User: The target is a bacterial DUF4160 domain-containing protein: MPTVLRVGPYRFYFYSEEGKEPPHVHVEAGEKKAKYWITPVELQKNEGFRSGERREIEQILHQNLTSILSKWNEYFKINTD

The starting antibody Fv, numbered sequentially along each chain, is: VH: QVQLVQSGAEVKKPGASVKVSCKASGYDFEEYSMHWVRQAPGQGLEWMGYISSRIGKTNYHQNFKDRVTMTRDTSISTAYMELSRLRSDDTAVYYCARNVHEEEEGKNSPPWGQGTTVTVSS VL: DIVMSQSPSSLSASVGDRVTITCKSSQSSQFAHILQGLAAWYQQKPGKSPKLLIYWASNRYSGVPDRFSGSGSGTDFTLTISSLQPEDFATYYCQQAFLRWTFGQGTKLEIK

Modelled complex:
């Protein structure tokens, strides 16, 4: 589960489970977890993050979107080819 | 039931602006971005851009970047698209639409709004 | 810019026929793995908004008949109607949703 980005308390990472899902990223902070689609940024599943934290996470994702998508493509190219 | 209901048809002169509304119901408005797509008579679908409903961040197609403004009001679950400096070739049906998420929570994905006809004529 | 090249532009077929519509993305192979999860197919009838048929290249949307199927990966995508019905008269669009939505030019399907 490679780390893609760390900002403040948030660790963003890819989960390597096989599937035909659109690009997405997981985020954790302590025991809190969430999954976001990234084309565009949309919450898929939330476990413990509050509304203010979700707003912060979305802002971080929007700011880093091109980099995260590039890393997604590189990661899954290596692991699926 | 998920619905996207758009404002009514508009007739405009070249040089004017138009603002189309799209009211969402039946789902959590802030969890989905809103896209805007137009279709000129007899033509295909042309994407204009999207707005993040939660944070208001926008992404506009280059062809519209200088003339389009997308906004939303989360308190009434409504998105807006305003196109300025209208030309006759802006005559089209304008749609709002959202992405498909998986159906994990039993939500129906909203298809598209019913469309808003904008006619620009001299 | 990404272009979705859809073919054919029009097609006439009979009830019961198997119909295939193809779509090819001009997107660089750099993004090929992203494209697999972002392809969709829409049906549009005159005077109506587009209706989603297939998402994520091959997943049939809720309520869509089993005769519709999608396939493809990388830059090449296919919509197949296995046994054409009279209500399938429509225009069909492929779509790719990488960062922005890009639509194919459309395929007008006419039933003989």
């Amino acid at each position: 589960m490679p780390t893609v980005l760390r900002v403040g308390p948030y660790r963003f990472y890819f989960y390597s489970e096989e599937g035909k899902e659109p690009p997405h990223v997981h985020v954790e902070a302590g025991e809190k977890k969430a999954k976001y689609w990234i084309t565009p940024v949309e919450l898929q599943k939330n476990e413990g993050f509050r509304s203010g934290e979700r707003r912060e996470i979305e802002q971080i994702l929007h700011q880093n979107l091109t980099s995260i998508l590039s890393k997604w493509n590189e990661y899954f190219k290596i692991n699926t080819d | 039931q998920v619905q996207l209901v758009q404002s009514g048809a508009e007739v405009k002169k070249p040089g004017a602006s138009v603002k189309v509304s799209c009211k969402a119901s039946g789902y959590d408005f802030e969890e989905y971005s809103m896209h805007w797509v137009r279709q000129a008579p007899g033509q295909g679908l042309e994407w204009m851009g999207y707005i993040s409903s939660r944070i208001g961040k926008t992404n506009y197609h280059q062809n519209f970047k200088d003339r389009v403004t997308m906004t939303r009001d989360t308190s009434i679950s409504t998105a807006y698209m305003e196109l300025s400096r209208l030309r006759s070739d802006d005559t089209a049906v304008y749609y709002c639409a959202r992405n498909v998420h998986e159906e994990e929570e039993g939500k129906n994905s909203p298809p598209w709004g019913q469309g808003t006809t904008v006619t620009v004529s001299s | 810019d990404i272009v979705m090249s859809q073919s054919p532009s029009s097609l006439s077929a009979s009830v019961g026929d198997r119909v295939t519509i193809t779509c090819k993305s001009s997107q660089s192979s750099q993004f090929a793995h992203i494209l697999q999860g972002l392809a969709a197919w829409y049906q549009q009838k005159p005077g109506k908004s587009p209706k989603l048929l297939i998402y994520w290249a091959s997943n049939r949307y809720s309520g869509v008949p089993d005769r519709f199927s999608g396939s493809g990966s990388g830059t090449d995508f296919t919509l197949t109607i296995s046994s054409l019905q009279p209500e399938d008269f429509a225009t069909y669009y492929c779509q790719q949703a990488f960062l922005r939505w890009t639509f194919g030019q459309g395929t007008k399907l006419e039933i003989k």

Reply: Nothing here is measured; all structures and effects on binding are computed predictions.

User: Heavy-chain R54 forms a salt bridge with target E58 and a backbone hydrogen bond with target R55, while light-chain L99 rests on target L65. How would binding shift with heavy-chain R54H and light-chain L99N?

Reply: It would likely weaken greatly, so the starting design remains the current lead. No reliable bound structure emerges. Losing either the charge pair or the hydrophobic contact could be responsible.

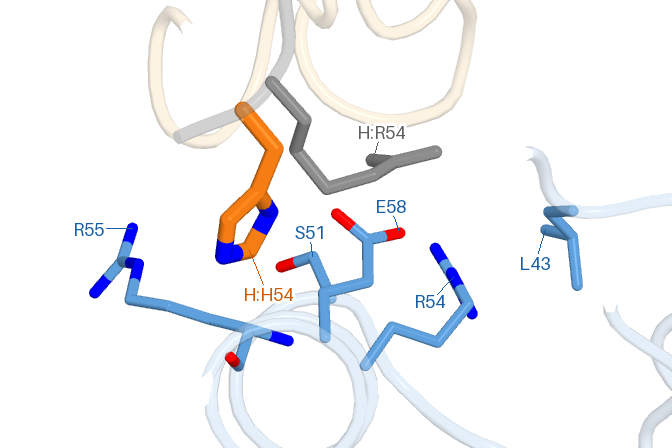
Heavy-chain R54H, with the old side chain gray, the new one orange, and target residues including R54, R55 and E58 blue. Throughout, dashed lines are the polar contacts of just the one model drawn; the text goes by what most predictions agree on, which may be fewer bonds.

User: Heavy-chain R54 also lies near a like charge, target R54. Is binding better after heavy-chain R54E alone, or not?

Reply: It is predicted to be far worse, with no dependable pose. Repulsion from target E58, replacing the salt bridge, probably outweighs any attraction to the target's arginines.

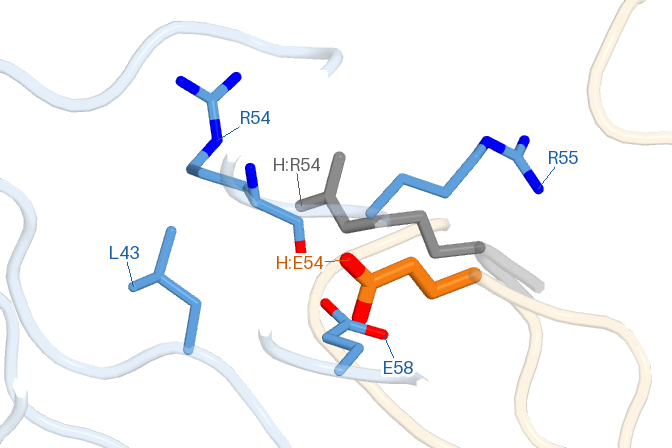
Heavy-chain R54E, overlaid on the earlier pose beside target R54, R55 and E58.

User: Heavy-chain I55 lies against the target helix at R55, E58, Q59 and H62. What happens to binding with I55V?

Reply: Binding probably improves, and this variant becomes the current lead. Valine, one carbon smaller, only grazes the same residues. It may fit the helix more easily, though the contacts alone don't explain the gain.

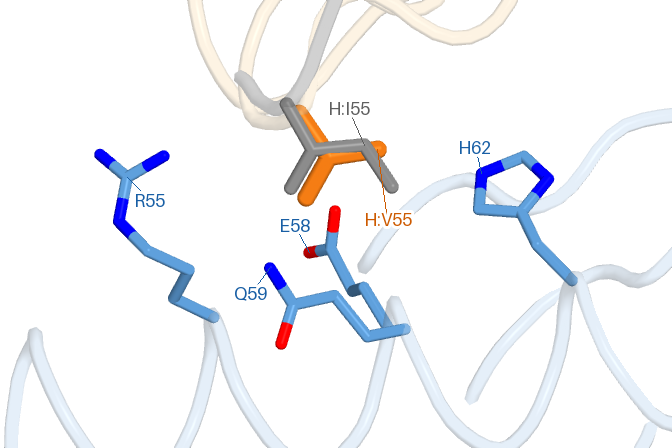
Heavy-chain I55V beside target R55, E58, Q59 and H62.

User: Light-chain Q30 now just brushes target N73. If we make Q30S, do we lose affinity?

Reply: No, predicted affinity is kept, but the current lead stands. Serine brushes target N73 too, suggesting that glutamine's extra length adds little.

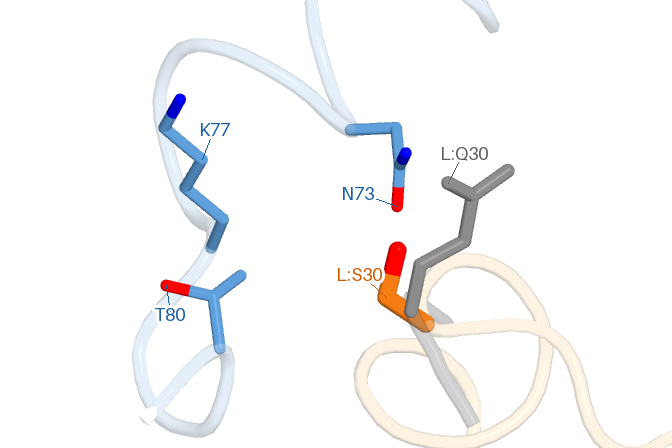
Light-chain Q30S with target N73, K77 and T80.

User: Heavy-chain Y50 rests against target P40. What is your best estimate: does Y50N strengthen, weaken or preserve binding?

Reply: It weakens binding, by this estimate, so tyrosine stays. Asparagine hardly reaches target P40. Aromatic rings stack well against proline, and a small polar amide probably cannot replace that surface.

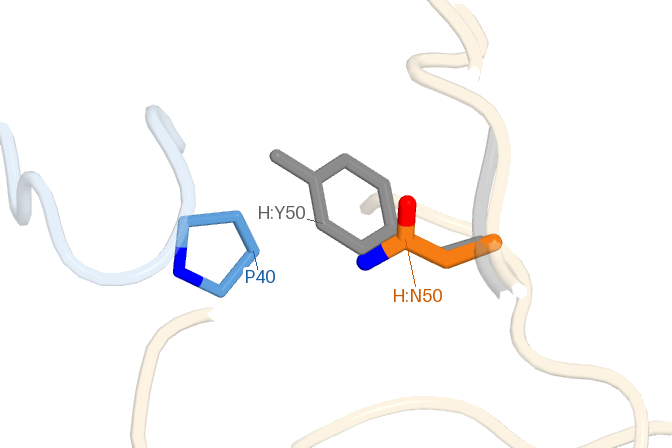
Heavy-chain Y50N beside target P40.

User: Heavy-chain E31 contacts target L43, and light-chain H33 lies against target N73 and K77. Do heavy-chain E31D and light-chain H33D leave the target bound more firmly than the current lead does?

Reply: Yes, far more firmly in the prediction, and both join heavy-chain I55V in the current lead. Heavy-chain D31 still contacts target L43 and adds a hydrogen bond between their backbones. Light-chain D33 only skims target N73 and K77, while light-chain L38 gains contact with target T39. The shorter heavy-chain side chain may let the backbones pair, but neither substitution is tested alone.

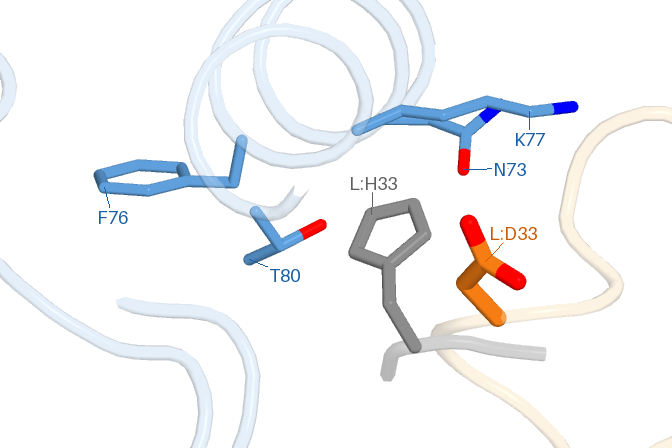
Light-chain H33D with target N73, F76, K77 and T80.

User: Heavy-chain E102 hydrogen-bonds to target Q44. How would binding shift if the binder took on E102R?

Reply: It would probably not shift, and the current lead stays. Arginine finds no steady partner, while heavy-chain S52 gains a hydrogen bond to target E58. The original bond may be dispensable, or the new one may compensate.

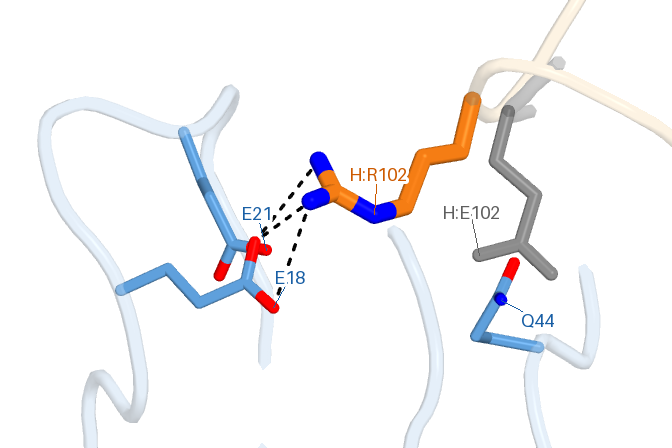
Heavy-chain E102R with target E18, E21 and Q44.

User: Heavy-chain K57 leans on target H62, and light-chain A97 grazes target T39. Is binding better after heavy-chain K57I and light-chain A97Q, or not?

Reply: Not better; it is predicted to be about the same, so neither is kept. Both positions retain their contacts, and target E58 gains a hydrogen bond from heavy-chain S52 and packing from heavy-chain V55. Target H62 may need only a hydrocarbon surface, which lysine and isoleucine both offer.

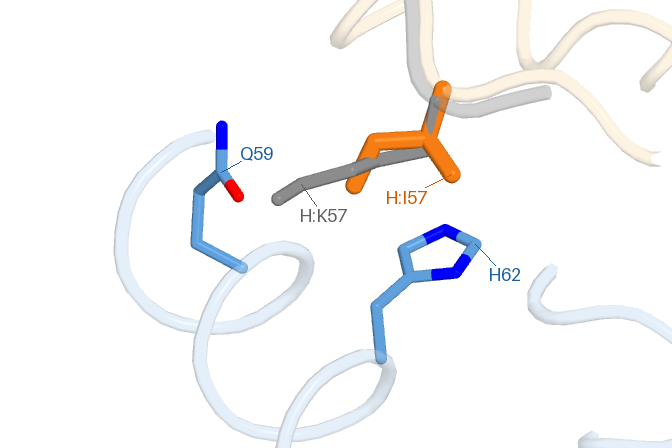
Heavy-chain K57I beside target Q59 and H62.

User: Heavy-chain H101 sits against target W37 and E42, hydrogen-bonding to the latter. Light-chain L38 contacts target P22 and T39. What happens to binding with heavy-chain H101I and light-chain L38V?

Reply: Binding probably deteriorates sharply, and the pair is dropped. The complex has no trustworthy pose. Isoleucine cannot make histidine's side-chain hydrogen bond, and valine has less reach than leucine, so either could contribute.

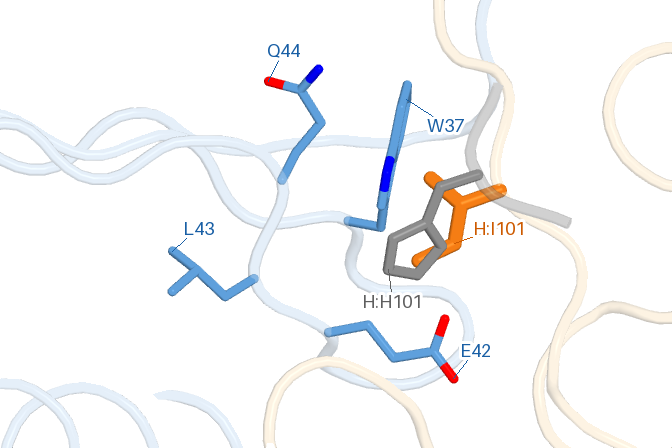
Heavy-chain H101I, overlaid on the earlier pose near target W37 and E42.

User: Heavy-chain S33 meets target E42 through packing and a backbone hydrogen bond. If we make S33A, do we lose affinity?

Reply: No, affinity is expected to hold, and the current lead is unchanged. Alanine keeps both interactions, and heavy-chain S52 and V55 again engage target E58. The serine hydroxyl therefore seems unnecessary.

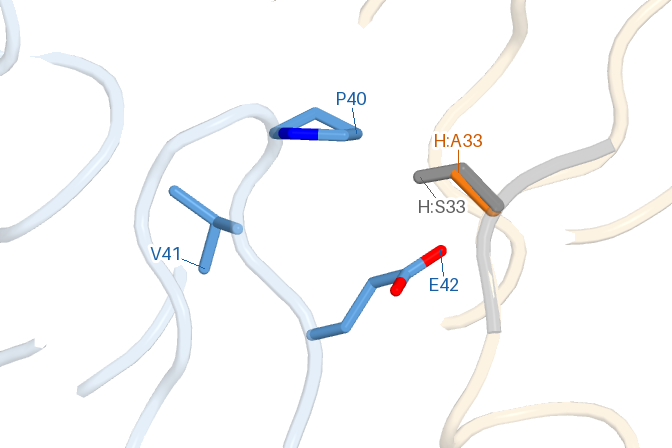
Heavy-chain S33A beside target P40, V41 and E42.

User: In the current lead, heavy-chain R54 lies along target R54, R55 and E58, keeping its salt bridge. Would you estimate that heavy-chain R54A strengthens, weakens or preserves binding?

Reply: It weakens binding greatly, by this estimate. Alanine scarcely reaches target R55 and E58, and light-chain Q30, F31 and L38 lose interactions with target N73, L69 and T39, respectively. A new salt bridge from heavy-chain E30 to target R55 and a hydrogen bond from heavy-chain N99 to target E42 do not compensate. The arginine, which stays, appears to steady the wider interface.

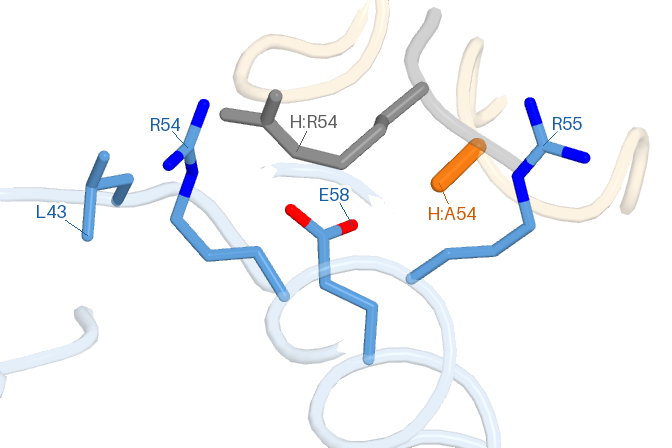
Heavy-chain R54A with target L43, R54, R55 and E58.

User: Heavy-chain Y32 lightly touches target E42, as light-chain D33 does target N73 and K77. Do heavy-chain Y32F and light-chain D33Y leave the target bound more firmly?

Reply: No, about as firmly in the prediction, so neither is adopted. Heavy-chain F32 still skims target E42, light-chain Y33 has no stable contact, and heavy-chain N99 gains a hydrogen bond to target E42. This suggests that the light-chain aspartate is not essential to the earlier gain.

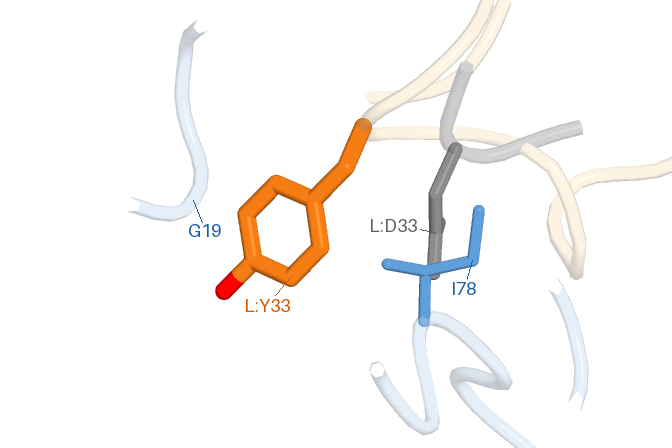
Light-chain D33Y, with the old binder overlaid on the new pose and target G19 and I78 shown.

User: Heavy-chain S33 adjoins target E42, and light-chain L99 nestles among target T39, P40 and L65. How would binding shift with heavy-chain S33D and light-chain L99V?

Reply: It would likely weaken a great deal, so the current lead stands. No convincing pose is found. Aspartate may repel target E42, and valine may underfill the largely hydrophobic patch, but their effects cannot be separated.

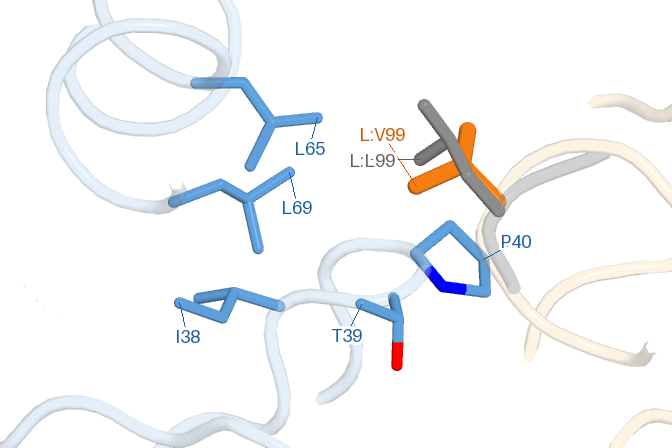
Light-chain L99V, overlaid on the earlier pose near target T39, P40 and L65.

User: Heavy-chain R54 pairs with target E58, and heavy-chain E102 bonds to target Q44. Is binding better after heavy-chain R54Y and E102K, or not?

Reply: It is predicted to be worse, and neither is kept. Tyrosine lies along target R54, R55 and E58 and hydrogen-bonds to the backbone of target S51, while lysine has no lasting contact. Heavy-chain D31 gains a salt bridge to target R54, and heavy-chain V55 loses its packing against target Q59. Tyrosine's bulk may partly offset the lost bridge to target E58, though the second substitution clouds that reading.

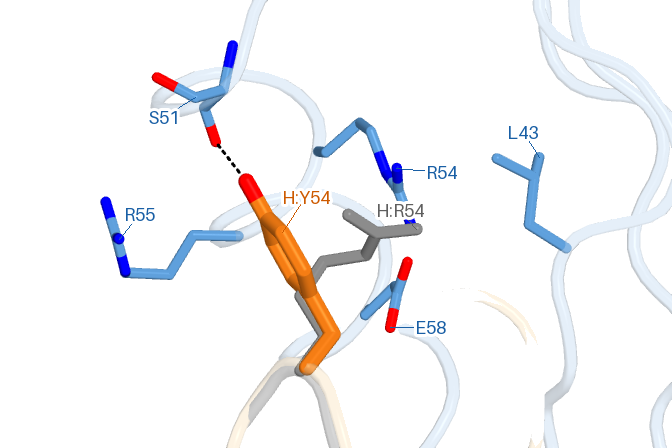
Heavy-chain R54Y beside target S51, R54, R55 and E58.

User: Heavy-chain N99 makes only glancing contact with target T39, P40 and E42. What happens to binding when the binder carries N99Y?

Reply: Binding probably deteriorates severely, so asparagine stays. Tyrosine makes no steady contact, and heavy-chain H101 loses its packing against target E42, although heavy-chain E102 now meets target W37. The large ring may push the loop out of position.

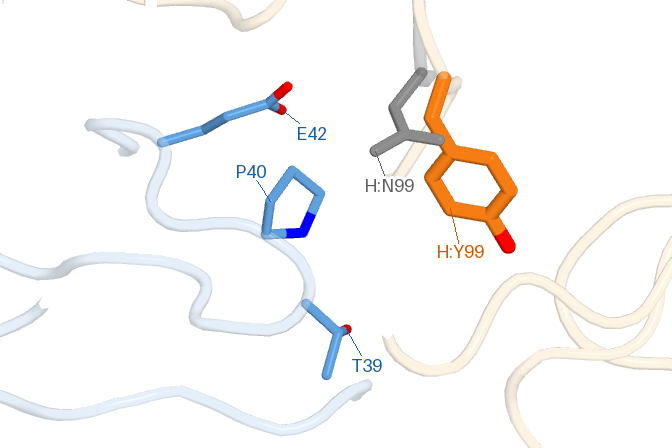
Heavy-chain N99Y with target T39, P40 and E42.

User: Which design is best overall?

Reply: The one carrying heavy-chain E31D and I55V with light-chain H33D, which is predicted to bind far better than the start: VH: QVQLVQSGAEVKKPGASVKVSCKASGYDFEDYSMHWVRQAPGQGLEWMGYISSRVGKTNYHQNFKDRVTMTRDTSISTAYMELSRLRSDDTAVYYCARNVHEEEEGKNSPPWGQGTTVTVSS VL: DIVMSQSPSSLSASVGDRVTITCKSSQSSQFADILQGLAAWYQQKPGKSPKLLIYWASNRYSGVPDRFSGSGSGTDFTLTISSLQPEDFATYYCQQAFLRWTFGQGTKLEIK

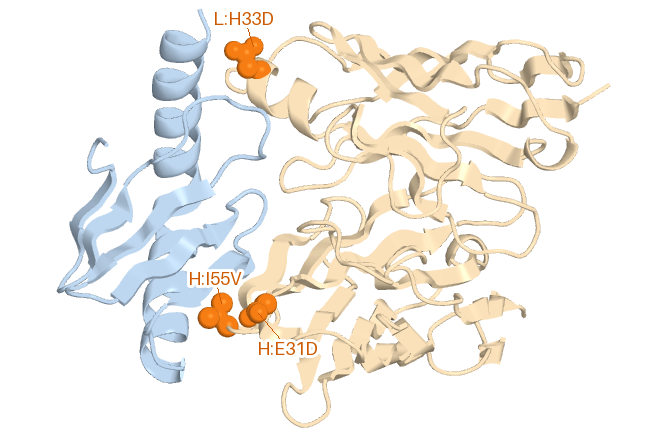
The final complex, with the target pale blue, the binder pale orange and side chains that differ from the start as orange spheres.

User: What does this target want from a binder?

Reply: The predictions most clearly favor arginine at heavy-chain 54, long and positive enough to pair with target E58. They also favor valine over isoleucine at heavy-chain 55 and an aromatic ring at heavy-chain 50 against target P40.

Along the target strand, they favor heavy-chain D31 pairing backbones with target L43, and a small neutral residue at heavy-chain 33 and hydrogen-bonding heavy-chain H101 beside target E42. Light-chain L38 and L99 supply hydrophobic contact around target P22, T39, P40 and L65. Support for that aspartate, the histidine and both leucines comes from paired substitutions, so it is less certain. Light-chain F31, I34, W56 and F98 add untested packing, while heavy-chain 57 and 102 and light-chain 30 and 33 appear tolerant.

The predictions argue against replacing heavy-chain R54, shrinking heavy-chain Y50 or putting a bulky ring at heavy-chain 99. More tentatively, they disfavor shortening those light-chain leucines or placing an acid beside target E42.